# Reading a minibinder interface on a DUF4174 protein

Target, a DUF4174 domain-containing protein from Psychroserpens: MKLHNILLCSLITFLSFQMNAQDLLKHQWKDRVLLIATNNTNTPKFQNQLKTLQNQEKNLKYRKLIIYQITPSYYSQRVSEENKWTKRPELYQKMKTNDNTFEVILIGLDGGEKLRQNELLTTNKLFAIIDGMPMRRAETGNKN

Starting design, a 65-residue minibinder: QPVSDEQYRTVLRRAREILRELRERNPERARELERRLREVEGSRRAVAEVVREYGNIVYPFGAWA

A model of the two together, with the target as the first chain:
Amino acid sequence: MKLHNILLCSLITFLSFQMNAQDLLKHQWKDRVLLIATNNTNTPKFQNQLKTLQNQEKNLKYRKLIIYQITPSYYSQRVSEENKWTKRPELYQKMKTNDNTFEVILIGLDGGEKLRQNELLTTNKLFAIIDGMPMRRAETGNKN
Amino acid sequence: QPVSDEQYRTVLRRAREILRELRERNPERARELERRLREVEGSRRAVAEVVREYGNIVYPFGAWA
């Protein structure tokens, strides 16, 4: 019976394609992810985006939000004083959709894209988006 | 990472909301969602993925999770 093998192979292939940013798979149903993408880390917009997040650690943790800085060759999972850059060009290639020098991308708990913009993302807007999510309201224990 | 009991209850509540909306707007899509959910009912992750897919059809700019 070759049909069961064909169906199993198709399912495996389908699941692999849906998980195309494998570095981020560990976050699904654990963390939300904010990607800060730039091709030039010295630009004011990128630096200002980092500054808006550096004093927000408790607020980010409360919302299960992990920050990634991504460049064409490297990423860092930190916004603290000491970045740890990891060589991984595939992440930028998969996530950045245009040639703009700056982009922010919000990935929800389900792994889905919730926001993508080329302008600085304020913490007010970021937190308002997350706090308005039905599953976020369930996380805090008050969903009537 | 597995889908927790709390997360799964929220997924199922979302599925019911989506089904209610689809039954009024597009009954064919509602029947399709019911069929898809039955096909994957043994996997919380697969159910959550189906709910995300159909939720995006009904609420294309809505962020639920």
């Amino acid at each position: 019976m070759k049909l069961h093998n064909i169906l199993l192979c198709s399912l495996i292939t389908f699941l692999s394609f849906q998980m195309n940013a494998q570095d981020l798979l560990k976050h699904q149903w654990k963390d939300r992810v904010l990607l800060i993408a730039t091709n030039n880390t010295n630009t004011p917009k990128f630096q200002n985006q980092l500054k808006t997040l550096q004093n927000q650690e408790k607020n980010l943790k409360y919302r299960k939000l992990i920050i990634y800085q991504i460049t064409p060759s490297y990423y860092s999972q930190r916004v603290s004083e000491e970045n740890k850059w990891t060589k991984r060009p595939e992440l930028y290639q998969k996530m950045k959709t245009n040639d703009n020098t700056f982009e922010v991308i919000l990935i929800g708990l389900d792994g889905g894209e919730k926001l993508r913009q080329n302008e600085l993302l304020t913490t007010n807007k970021l937190f308002a988006i997350i706090d308005g999510m039905p599953m976020r309201r369930a996380e805090t224990g008050n969903k009537n | 990472q597995p889908v927790s009991d709390e997360q799964y209850r929220t997924v199922l509540r979302r599925a019911r909301e989506i089904l209610r909306e689809l039954r009024e707007r597009n009954p064919e899509r509602a029947r399709e969602l019911e069929r898809r959910l039955r096909e994957v009912e043994g996997s919380r992750r697969a159910v959550a993925e189906v709910v995300r897919e159909y939720g995006n059809i009904v609420y294309p700019f809505g962020a639920w999770a």

The binder starts against the target's loop residues Gln28, Trp29, Lys30 and Asp110 and the helical pair Pro134 and Met135, using both ends of its chain and its first and third helices. All structures here are models, so every binding effect is a prediction rather than a measurement. Each round tests replacements on the incumbent, the best design so far.

## Round 1: E6Y

Problem: The binder's Glu6, in helix 1, grazes the target's Ala138 and Glu139. Is the target predicted to be bound less tightly after E6Y?

Solution: Yes, far less tightly. No reliable pose emerges. A bulky ring may not suit this edge, though the sparse original contacts explain little.

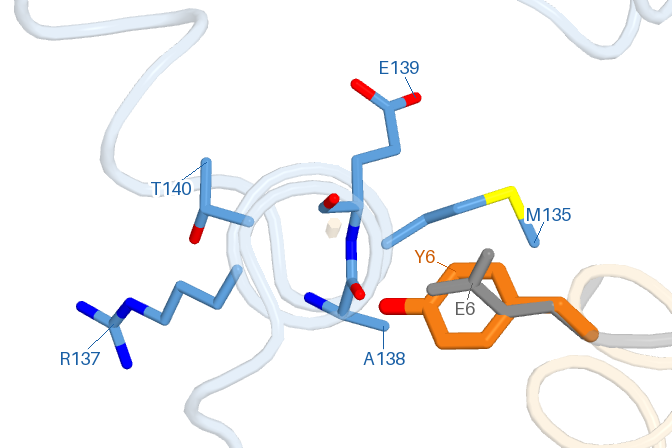
E6Y on the earlier pose near the target's Ala138 and Glu139, with the old side chain gray, the new one orange and target residues blue. In every panel, a dashed line is a polar contact in that particular model; some don't hold up in repeat predictions, and the text doesn't count them.

## Round 2: Q7R/R52G

Problem: The binder's Gln7 hydrogen-bonds to the backbone of target Trp29 and rests on Trp29 and Met135. Its Arg52, in helix 3, forms a salt bridge with target Asp110. Is predicted binding gained or reduced with Q7R/R52G?

Solution: Greatly reduced, with no dependable pose. Arginine brings positive charge near target Lys30, while glycine removes the bridge and may loosen the helix. Either could be responsible.

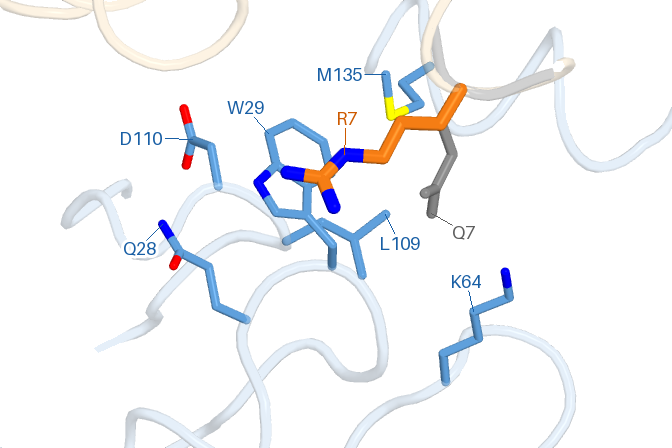
Q7R on the earlier pose, with the target's Gln28, Trp29 and Met135.

## Round 3: R14A

Problem: The binder's Arg14, in helix 1, has no lasting target contact. If we make R14A, do we lose predicted affinity?

Solution: No, we gain a lot, and R14A becomes the incumbent. The pose shifts, settling Ala14 against the target's Trp29 and Met135. Binder residues Gln7 and Thr10 gain hydrogen bonds to the target backbone, while Arg45 and Trp64 each lose a hydrogen bond. The long, charged arginine probably kept the helix off this hydrophobic patch.

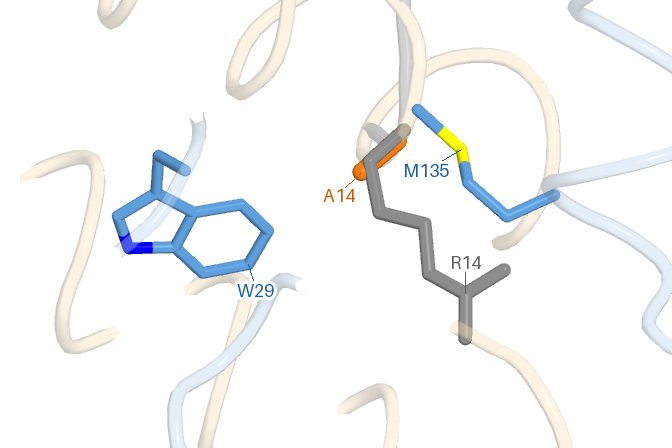
R14A beside the target's Trp29 and Met135, with the old binder laid onto the new pose.

## Round 4: R52N

Problem: The binder's Arg52 now lies against target Asp110 and hydrogen-bonds to its backbone. Could R52N boost predicted affinity?

Solution: No, it likely reduces binding. Asn52 only brushes the target's Gln28, Trp29 and Asp110, and binder Ala48 loses contact with Trp29. Asparagine seems too short to take over arginine's role, with nothing nearby compensating.

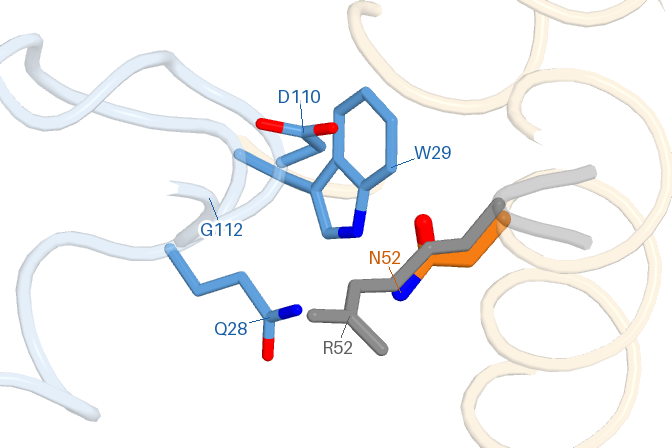
R52N with the target's Gln28, Trp29 and Asp110.

## Round 5: A14L

Problem: The binder's Ala14 sits on the target's Trp29 and Met135. Is modelled binding tighter or looser after A14L?

Solution: Neither, really, so alanine stays. Leu14 meets the same pair, and neighboring contacts reshuffle. This suggests that arginine's trouble involved charge or reach, since moderate nonpolar bulk fits.

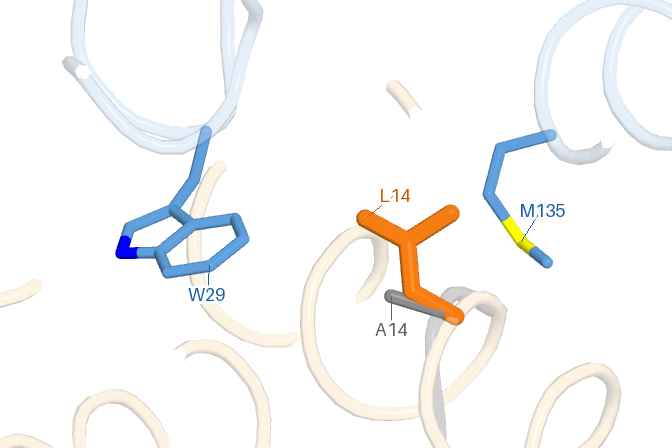
A14L against the target's Trp29 and Met135.

## Round 6: V51I/R52Y

Problem: In binder helix 3, Val51 skims target Trp29, and Arg52 holds the backbone of target Asp110. Consider V51I/R52Y. Does it raise, lower, or preserve predicted binding?

Solution: It lowers it. Ile51 reaches Trp29 and Tyr52 leans on Asp110, but the hydrogen bond is gone. The extra packing may not repay the loss of a positive partner for this acidic loop, though the two effects cannot be separated.

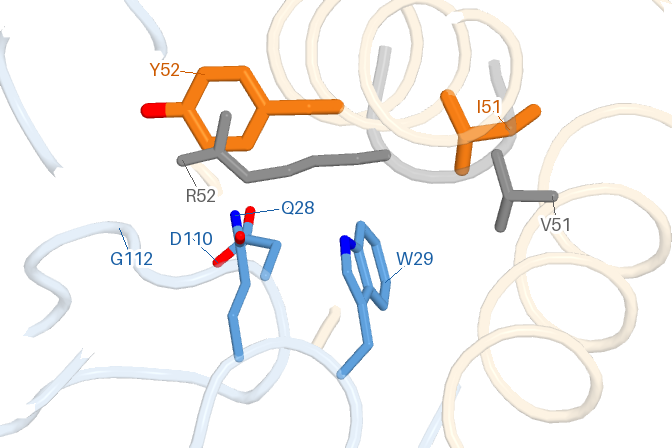
V51I/R52Y with the target's Trp29 and Asp110.

## Round 7: Q7E

Problem: The binder's Gln7 now touches target Trp29 and hydrogen-bonds to the backbone of target Gln28. Is the target expected to be bound less tightly after Q7E?

Solution: No, more tightly, and Q7E joins the incumbent. Glu7 keeps the Trp29 contact and forms a salt bridge with target Lys30. The pose shifts, moving binder Thr10 onto the target's Met135 and Ala138 and easing a like-charge encounter between binder Arg13 and target Lys64. Better charge matching plausibly explains the gain.

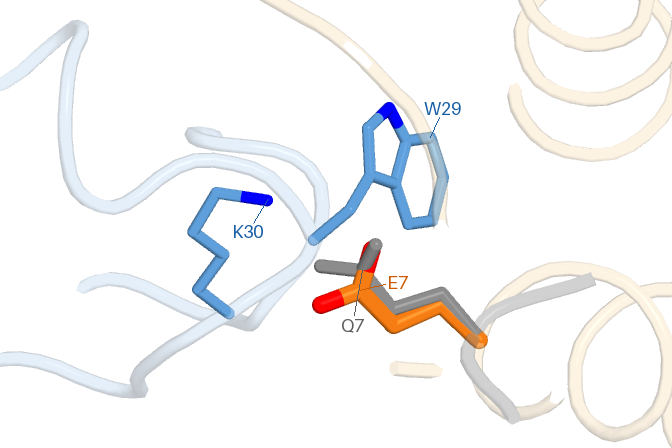
Q7E by the target's Trp29 and Lys30, with the old binder laid onto the new pose.

## Round 8: W64F

Problem: In the binder's tail, Trp64 nestles among the target's Trp29, Asp110, Pro134 and Met135. It hydrogen-bonds to Asp110 and, backbone to backbone, to Met135. Is computed binding gained or reduced with W64F?

Solution: Sharply reduced. Phe64 keeps Pro134, Met135 and the backbone bond but loses Trp29 and Asp110. The binder shifts, breaking its Glu7 salt bridge. The smaller ring, which lacks tryptophan's NH donor, apparently cannot span the pocket.

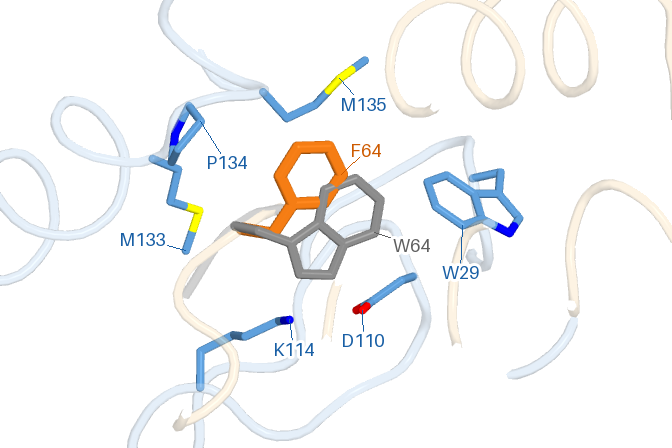
W64F among the target's Trp29, Asp110, Pro134 and Met135.

## Round 9: D5E/A63R

Problem: The binder's Asp5, in helix 1, has no steady partner, and Ala63 in its tail lightly touches the target's Gly132, Met133 and Pro134. If we make D5E/A63R, does predicted affinity fall?

Solution: No, it rises, and both replacements enter the incumbent. Arg63 lies along the target's Lys114, Ile129 and Met133 and hydrogen-bonds to the Lys114 backbone, while Glu5 stays uninvolved. Arginine's long stem and polar tip suit such a surface, but neither replacement is tested alone.

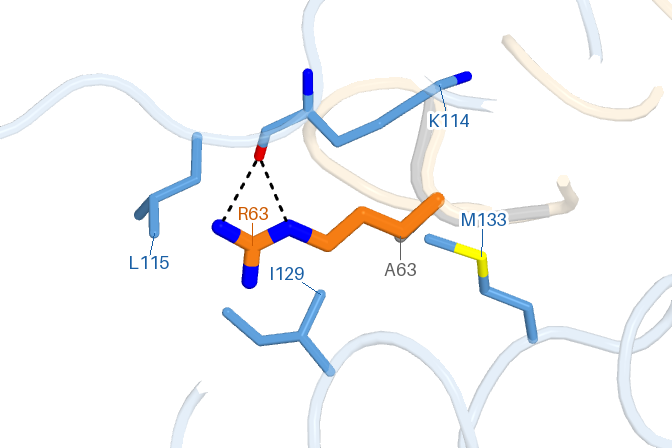
A63R with the target's Lys114, Ile129 and Met133.

## Round 10: W64R

Problem: The binder's Trp64 still fills the space between the target's Trp29, Asp110, Pro134 and Met135. Could W64R strengthen predicted binding?

Solution: No, it likely weakens it severely, and no trustworthy pose is found. Arginine could in principle pair with Asp110, but a flexible, charged chain is probably a poor substitute for a broad ring in this largely nonpolar pocket.

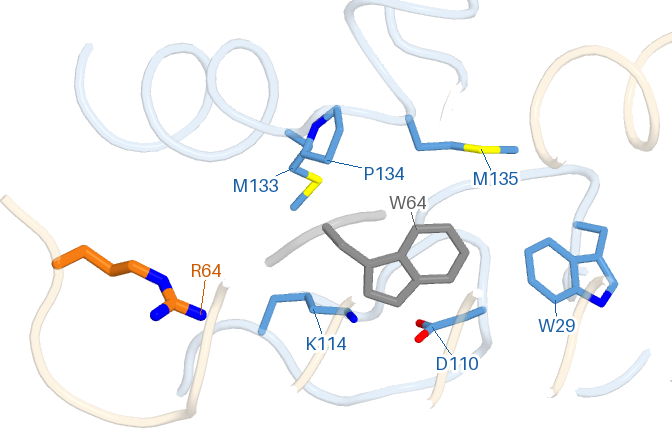
W64R on the earlier pose, among the target's Trp29, Asp110, Pro134 and Met135.

## Round 11: A48I/R52A

Problem: In binder helix 3, Ala48 touches target Trp29, and Arg52 forms a salt bridge with target Asp110. Tighter or looser predicted binding after A48I/R52A?

Solution: About the same, and the incumbent stands. Ile48 rests on Trp29, Ala52 makes no steady contact, and binder Trp64 lets go of Asp110. Arg52 is therefore dispensable in this setting. The larger isoleucine may compensate, or helix-friendly alanine may cost less than the earlier substitutes.

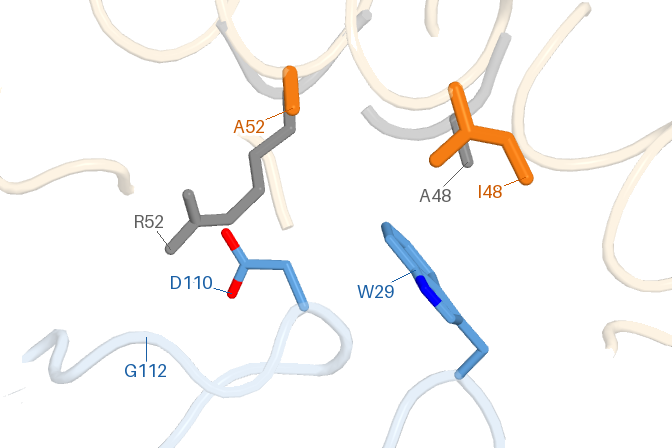
A48I/R52A with the target's Trp29 and Asp110.

## Round 12: W64F

Problem: The binder's Trp64, now next to Arg63, retains its pocket contacts and its hydrogen bond to target Asp110. Consider W64F here. Does it raise, lower, or preserve modelled binding?

Solution: It lowers it. This time Phe64 holds the target's Trp29 and Asp110 but gives up packing with Pro134 and Met135, along with the side-chain hydrogen bond. That bond also vanishes in round 11 without a net penalty, so ring size may matter more.

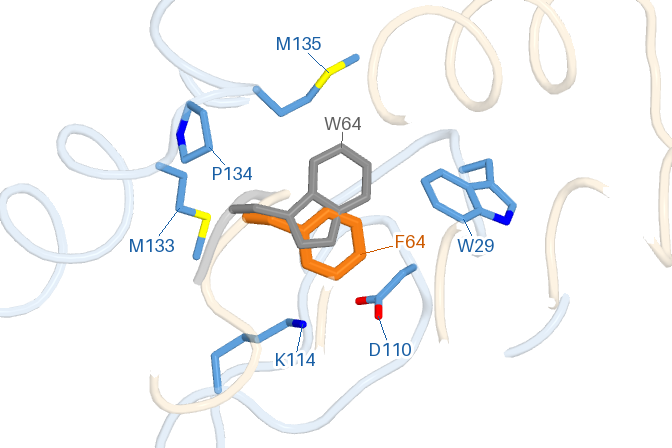
W64F with the target's Trp29, Asp110, Pro134 and Met135.

## Round 13: E7K/Y59L

Problem: The binder's Glu7 touches target Trp29 and pairs with target Lys30, while its loop residue Tyr59 rests on target Pro134. Should we expect the target to be bound less tightly after E7K/Y59L?

Solution: Yes, much less tightly. Lys7 trades the salt bridge for hydrogen bonds to the backbone of the target's Lys26 and Gln28, and Leu59 still meets Pro134. The pose shifts and the binder's N-terminus loses contacts. Charge reversal near Lys30 is a plausible cause, though losing the tyrosine ring may contribute.

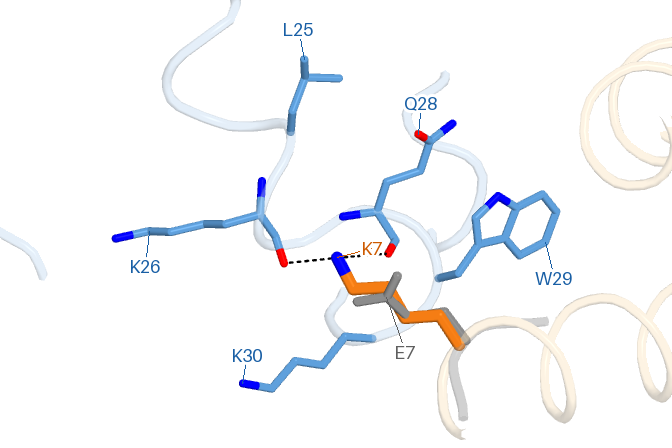
E7K near the target's Lys26, Gln28, Trp29 and Lys30, with the old binder laid onto the new pose.

## Round 14: V11L

Problem: The binder's Val11, in helix 1, presses on the target's Trp29 and Met135. Is predicted binding gained or reduced with V11L?

Solution: Neither; it is essentially unchanged, and valine stays. Leu11 covers the same residues, suggesting that either aliphatic side chain satisfies the patch.

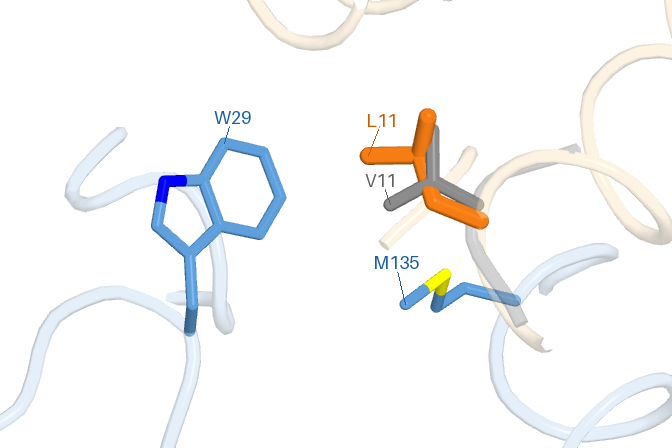
V11L against the target's Trp29 and Met135, with the old binder laid onto the new pose.

## Round 15: P2Q

Problem: Pro2, in the binder's N-terminal loop, just reaches target Lys30. If we make P2Q, do we lose computed affinity?

Solution: No, it is roughly kept, and so is the incumbent. Gln2 only grazes the target's Trp29 and Lys30, so this position probably contributes little.

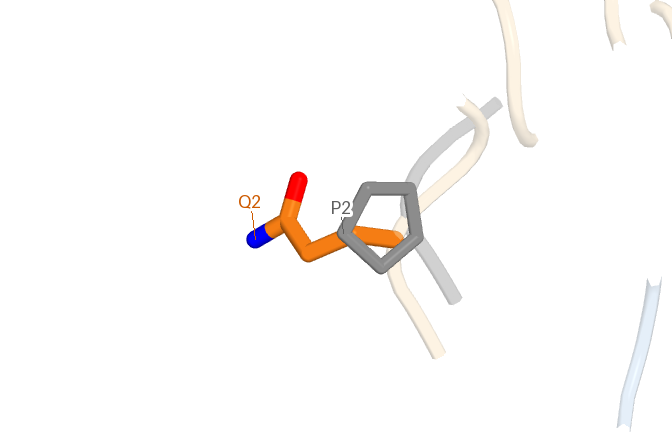
P2Q, with no target residue close enough to be drawn.

## Round 16: E7I/G62A

Problem: The binder's Glu7 contacts the target's Trp29 and Lys30, and the backbone of its Gly62 hydrogen-bonds to target Lys114. Could E7I/G62A improve predicted affinity?

Solution: No, binding likely stays level, and neither replacement is adopted. Ile7 keeps Trp29 without the salt bridge, and Ala62 preserves the backbone bond. Binder Arg45 picks up the target's Gln28 and Trp29, which may help offset the lost charge pair.

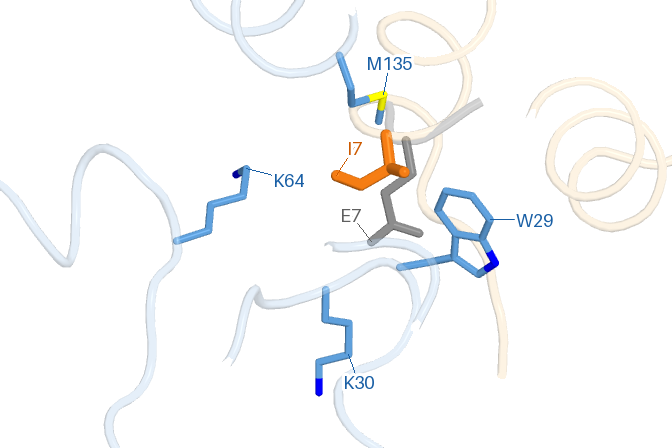
E7I with the target's Trp29, Lys30 and Met135.

## Round 17: E7D/R63P

Problem: The binder's Glu7 bridges to target Lys30, and its Arg63 lines the target's Lys114, Ile129 and Met133. Is expected binding tighter or looser after E7D/R63P?

Solution: Much looser, with a shifted pose. Asp7 touches Trp29 and Lys30 but makes no salt bridge, and Pro63 loses Ile129 and the hydrogen bond to Lys114. Since round 16 tolerates losing the bridge, proline's short, rigid ring is a reasonable suspect, although aspartate also favors helices less than glutamate does.

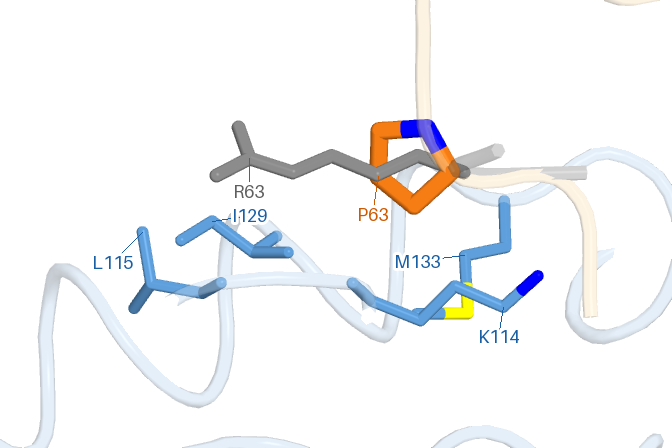
R63P with the target's Lys114, Ile129 and Met133.

## Round 18: Q1D/W64F

Problem: The binder's Gln1 lies on the target's Leu25 and Gln28, and its Trp64 occupies the pocket beside target Asp110. Consider Q1D/W64F. Does it raise, lower, or preserve predicted binding?

Solution: It lowers it. Asp1 finds no steady partner, and Phe64 again loses the hydrogen bond to Asp110 and its packing on the target's Pro134 and Met135. W64F alone gives a similar setback, so Q1D may add little.

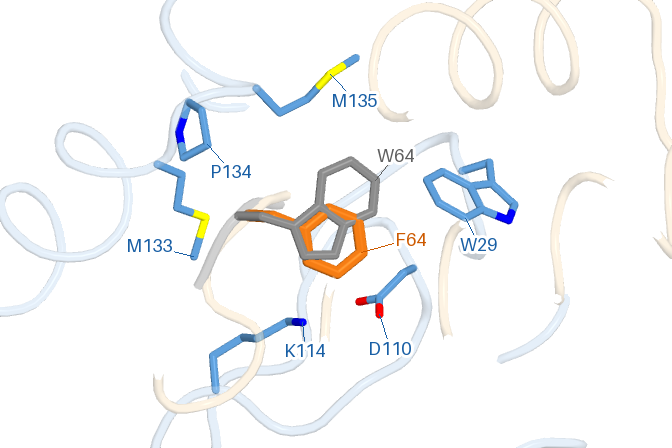
W64F within the site formed by the target's Trp29, Asp110, Pro134 and Met135.

## What this target wants

The best design carries D5E/Q7E/R14A/A63R. It is predicted to bind far better than the start, with a confidently modelled interface.

Final sequence: QPVSEEEYRTVLRAAREILRELRERNPERARELERRLREVEGSRRAVAEVVREYGNIVYPFGRWA

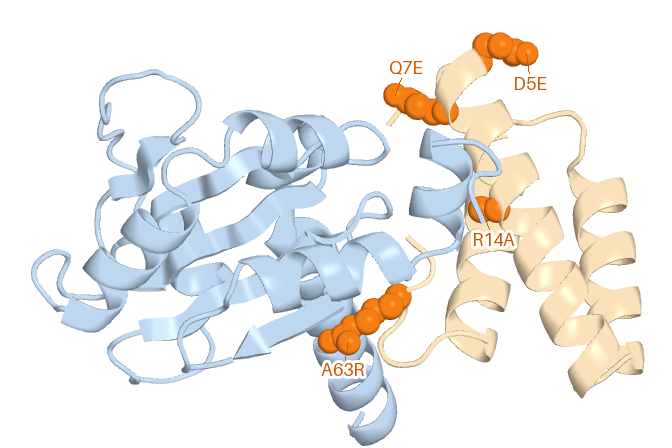
The final complex, with the target pale blue, the binder pale orange and the side chains that differ from the start as orange spheres.

The predictions favor nonpolar cover for the target's Trp29, Pro134 and Met135. Binder Trp64 is the centerpiece, with both phenylalanine and arginine falling short. In binder helix 1, valine or leucine suits position 11, and alanine or leucine suits position 14.

Around that core, the models favor binder Glu7 opposite target Lys30, although isoleucine is tolerated alongside G62A. They also favor a long side chain with a polar tip at binder position 63, where arginine reaches the target's Lys114, Ile129 and Met133. Binder Arg52 is a sound partner for target Asp110, and only alanine together with A48I matches it.

The predictions argue against binder Arg14, Tyr6 and Asn52. Positive charge at binder position 7 and proline at 63 also look risky, though both are seen only alongside other replacements.